# Refining a minibinder against trehalose 6-phosphate phosphatase

The starting design was a 68-residue minibinder that laid two strands, a helix and several loops against trehalose 6-phosphate phosphatase from Corynebacterium.

Target sequence: MTYASAADITSALSRVAAVQTLLVVSDFDGTLAGFSTEALNVPVNRESINALMELGTVAGTHSAILSGRHLAGLQQVAGEVGGIQLVGSHGAEGIELTDSQAALLDSLTAELDALIDGIDGAFIEHKPVHRVLHYRKVSPELHDDLVARARSLEAEGVHVTHGKCIEEFSVVDVTKGTWISQARDRYNADAVVFLGDDFTDENGMRALGPNDLGVRVGEGETLAHLRVPDLEAVEALLKELLQMRRTVLPA

Starting binder: MLAKNSVLLKTIETDYGGYTSRLEFYKNVKHDRFYYYVYAPRVADEDLKYDMHPEFYKMFKKVVKENR

Binder T20 made backbone hydrogen bonds with target T37 and A39, as binder Y36 did with target H126. The binder's helix faced target F123 and several basic side chains. All structures and binding outcomes here were computed, not measured.

Each trial mutated the baseline, meaning the best design up to that point. Residues belong to the binder unless labelled as the target's.

## The strands, helix and adjoining loops

The first trial combined L2I, Y35F, P41N and F60M. Loop residue L2 had no steady contact, strand residue Y35 lay against target K127 and P128, loop residue P41 against target T37 to A39, and helix residue F60 against target H126. The variant was predicted to bind far less strongly and was dropped. It could not be placed reliably, so no contacts explained the loss.

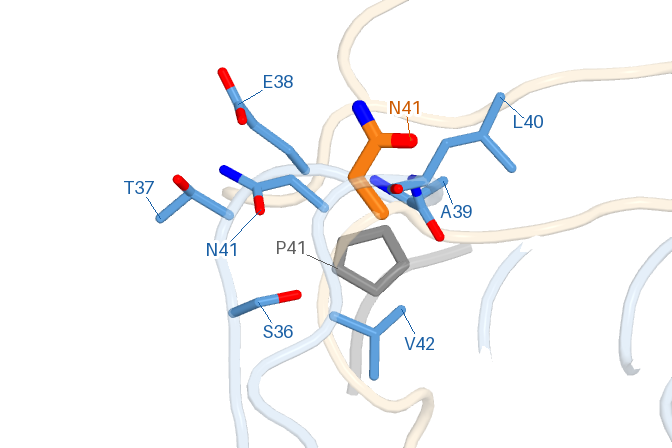
P41N laid onto the baseline pose near target T37, E38 and A39, with the old side chain gray, the new one orange and target residues blue. Throughout, dashed lines are the polar contacts of just the one model drawn; the description keeps to bonds found in a majority of the models.

Next, H53E replaced a helix histidine that rested on target F123 and H134. The mutation pushed predicted binding upward and was kept. The glutamate only grazed those residues, while Y35 gained contact with target H126 and R42 with target G34. A negative charge may have suited the nearby target R136 and K137.

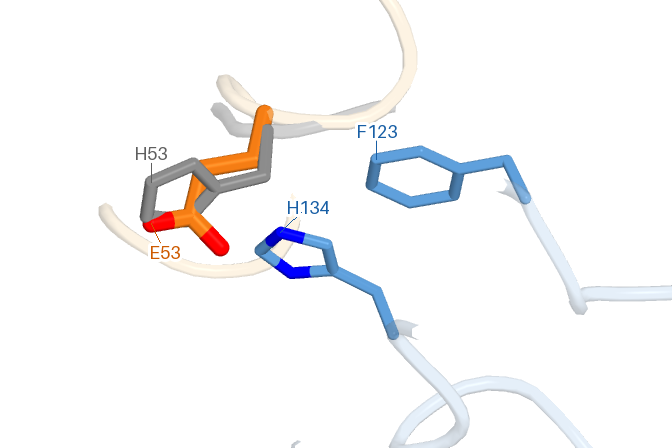
H53E beside target F123 and H134.

Y39D and E46D came together. Strand residue Y39 had touched target L40, H70 and G73, hydrogen-bonding to the histidine, and helix residue E46 had formed a salt bridge with target K164. The pair seemed to help modelled binding and entered the baseline. D39 retained the leucine contact and hydrogen bond and added a salt bridge to target R69, while D46 preserved its predecessor's bridge. The new charge pair was a plausible cause, though neither mutation was tested alone.

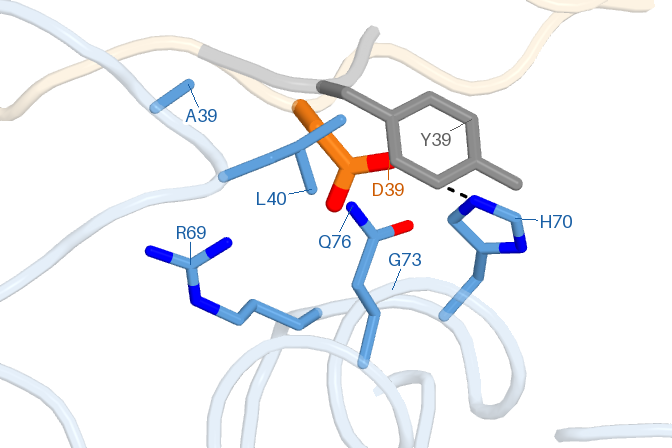
Y39D among target L40, R69, H70 and G73.

H31Y changed a loop residue lying against target A102. In silico, it left affinity about the same, and it was set aside. The tyrosine kept that contact and hydrogen-bonded to target D99, perhaps merely replacing a bond to water.

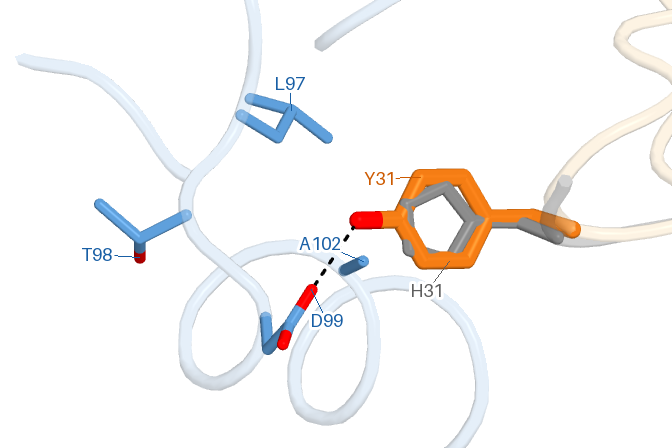
H31Y near target D99 and A102.

Y37L and P41K altered a strand tyrosine touching target H70 and P128 and the proline touching target T37 and A39. With both introduced, predicted binding weakened sharply, and the baseline stood. No reliable pose emerged. Both trials that replaced P41 fared badly, suggesting that its rigid ring shaped the loop, but the accompanying mutations could equally have been responsible.

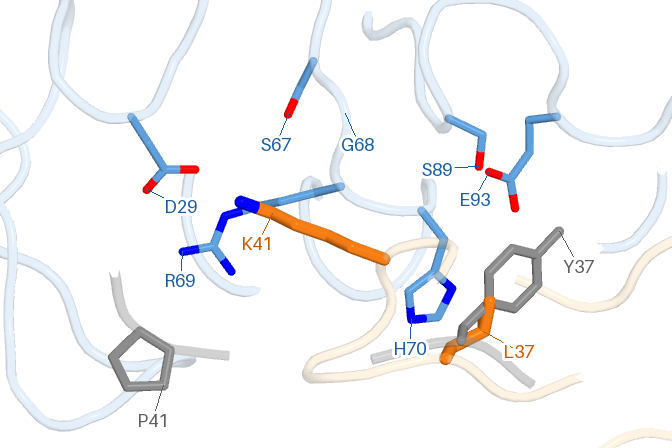
P41K and Y37L laid onto the baseline pose, with target D29, R69, H70 and E93.

D51Q removed the charge from a helix aspartate paired with target K137. The variant showed essentially unchanged binding in the model and was not retained. The glutamine had no lasting contact, so that salt bridge apparently contributed little.

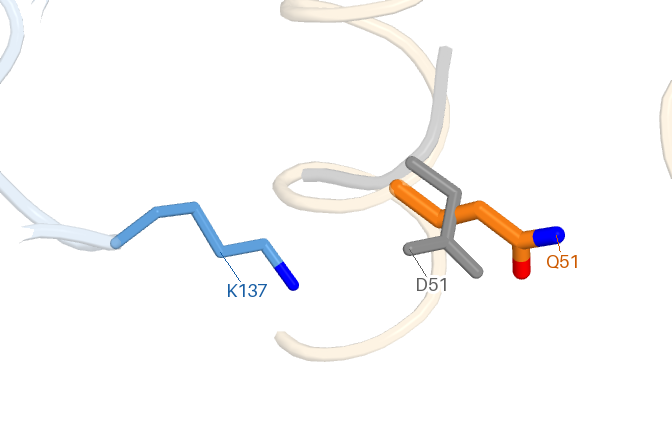
D51Q beside target K137.

## The N-terminus and other loops

The next trial combined L2F, A3S, Y26W and H31Y. L2 and strand residue Y26 lacked steady contacts, A3 brushed target G94, and H31 touched target A102. The variant was expected to bind more strongly, and all four mutations were carried forward.

F2 settled against target H70, E93 and P128 and made a backbone hydrogen bond with target G94. S3 made only glancing contacts, W26 had no steady partner, and Y31 again bonded to target D99. Nearby, E24 and Y37 gained hydrogen bonds to target H70 as D39 lost its own. Fuller packing around that histidine may have helped, but no single mutation could be credited.

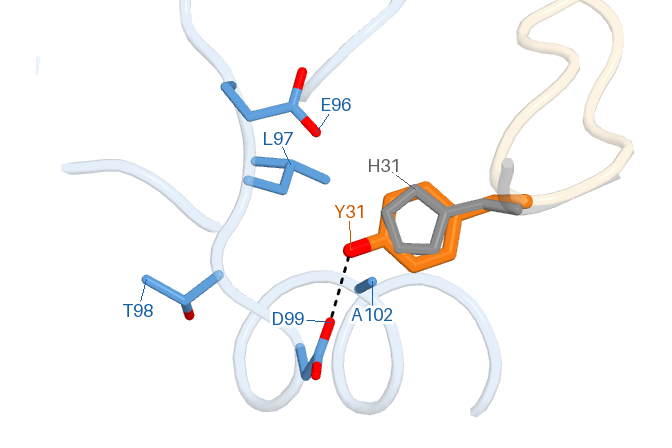
H31Y with target E96, L97, D99 and A102.

V43I enlarged a loop residue that had no stable target contact. It moved computed binding in neither direction and was left out. The isoleucine also stayed clear of the target, which probably explained the result.

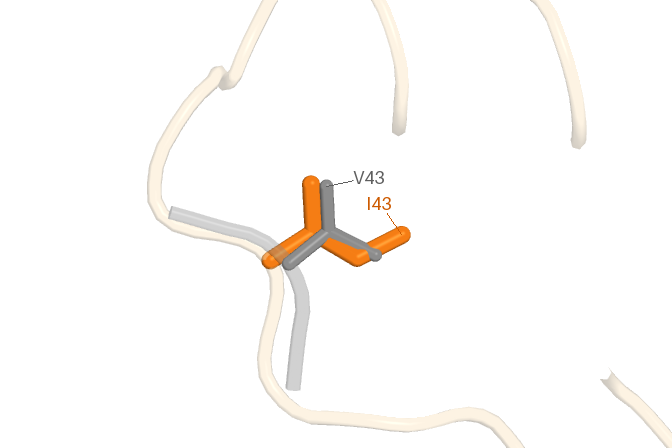
V43I, with no target residue close enough to be drawn.

F2L and D39G were then paired. F2 had lain against target H70, E93 and P128, while D39 had touched target L40 and bridged to target R69. The pair appeared to hurt predicted binding and was discarded. L2 only skimmed target E93 and G94, and G39 scarcely reached target A39. Lost packing, the lost salt bridge or glycine's flexibility within a strand could each have contributed.

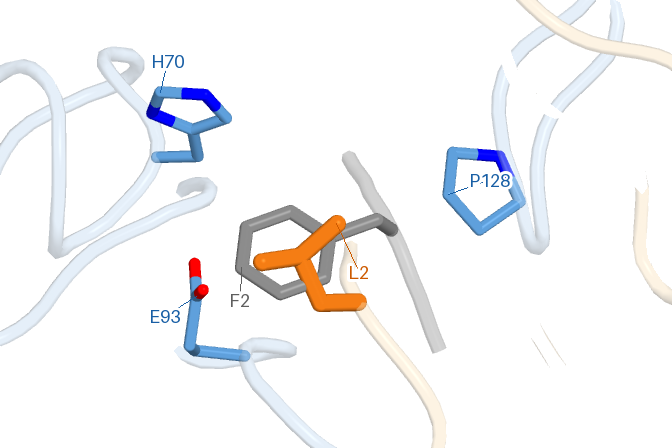
F2L near target H70, E93 and P128.

## The helix face

Y50K replaced a helix tyrosine leaning on target R136. Computed affinity hardly changed, so the tyrosine stayed. The lysine lay along target R136 and K137, while D46 and E53 gained salt bridges to that arginine. Its long side chain and these neighboring bridges may have offset the added positive charge.

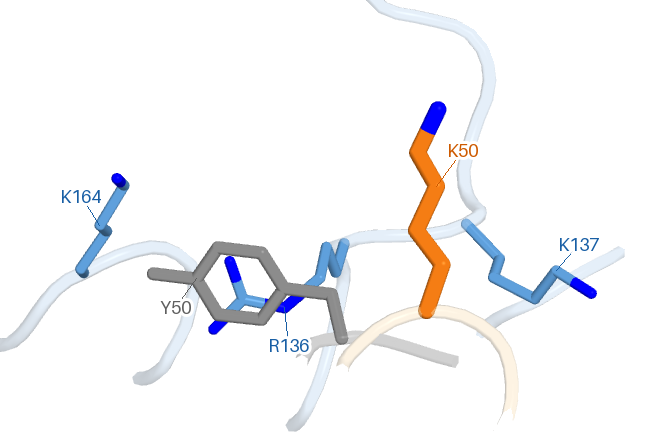
Y50K among target R136, K137 and K164.

P54L changed a helix proline in contact with target F123. Once it was introduced, predicted binding improved, and it joined the baseline. The leucine met the same ring. Elsewhere, S3 and K4 gained hydrogen bonds to target E96, and R42 lost a salt bridge to target D198. Leucine probably offered a better hydrophobic fit or steadied the helix, since proline lacks the amide hydrogen used in helical bonding.

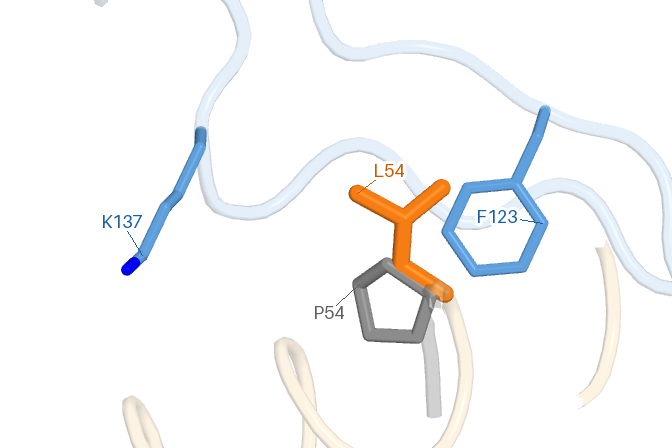
P54L beside target F123 and K137.

## Aromatic side chains across the interface

F2L was now tried alone, replacing the ring that rested on target H70 and P128. The variant showed about the same predicted binding, and F2 remained. The leucine again only brushed target E93 and G94. The ring thus looked dispensable, pointing to D39G as the likelier cause of the earlier loss, although the baseline had since changed.

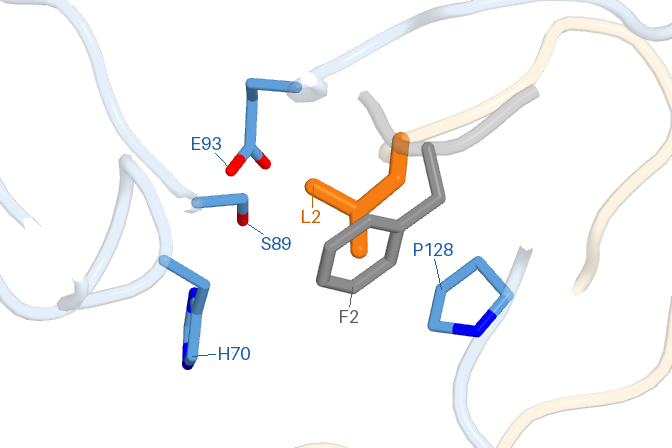
F2L with target H70, S89, E93 and P128.

Y19L swapped a strand tyrosine that touched target T37. The variant was expected to bind about as strongly and was not adopted. Leucine made the same contact, suggesting that an aliphatic side chain sufficed.

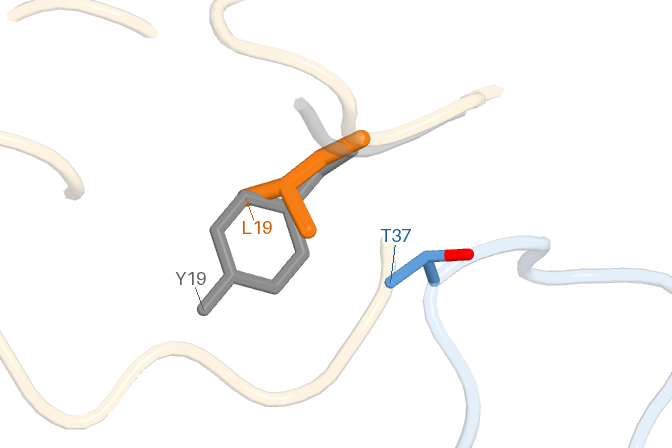
Y19L beside target T37.

Y35F removed the hydroxyl from a strand tyrosine spanning target H126, K127 and P128. It left modelled binding basically where it was, and the baseline held. Phenylalanine preserved those contacts, so the ring presumably did the work. This also made Y35F an unlikely sole cause of the first trial's result.

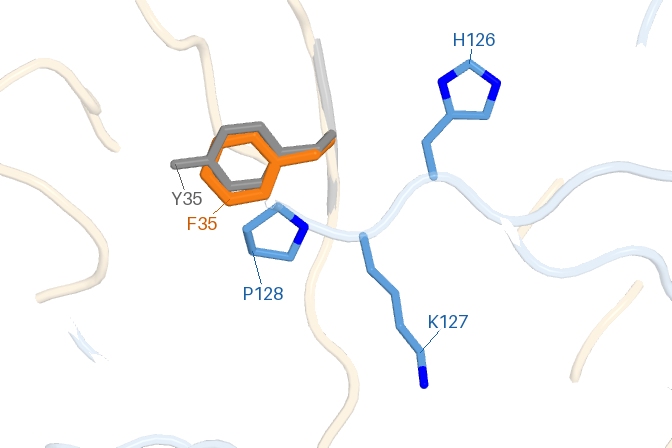
Y35F against target H126, K127 and P128.

Y50D replaced the helix tyrosine, which in this baseline touched target F123, R136 and K137 and hydrogen-bonded to the backbone of target G121. It seemed to hurt computed binding and was rejected. The aspartate formed a salt bridge with target R136 but lost the other contacts. Since lysine had been tolerated, reach and packing probably mattered more here than complementary charge.

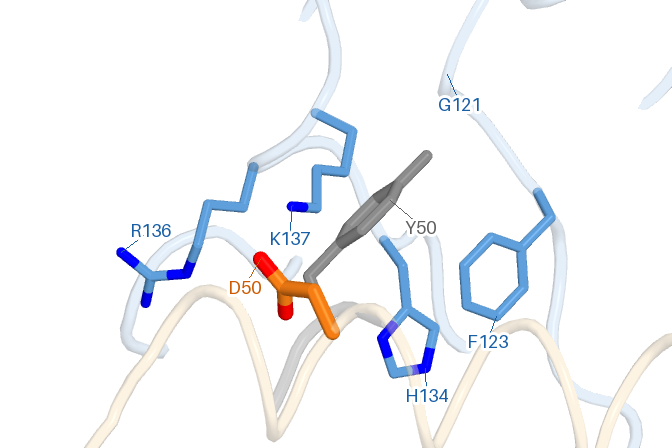
Y50D among target G121, F123, R136 and K137.

## The whole interface

The best design carried L2F, A3S, Y26W, H31Y, Y39D, E46D, H53E and P54L. It was predicted to bind far better than the start, with a confidently modelled interface.

Final binder: MFSKNSVLLKTIETDYGGYTSRLEFWKNVKYDRFYYYVDAPRVADDDLKYDMELEFYKMFKKVVKENR

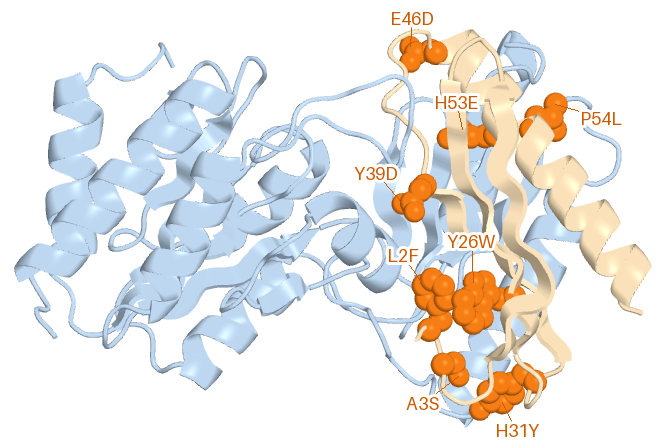
The final complex, with the target pale blue, the binder pale orange and side chains that differ from the start as orange spheres.

The predictions favored a binder that kept its backbone pairing at T20 and Y36, along with salt bridges from R33 and R42 to target D106 and D197, although these positions were never varied. The clearest single gains came from glutamate at 53, near the target's basic patch, and leucine at 54, against target F123. Aspartate at 39, facing target R69, had support from combined mutations, as did the set of changes at 2, 3, 26 and 31.

The predictions tolerated leucine at 2 or 19, phenylalanine at 35 and glutamine at 51, and preferred a large or long side chain at 50 to aspartate. They also argued against glycine at 39 and against replacing Y37 or P41, though those changes were only ever tested alongside others.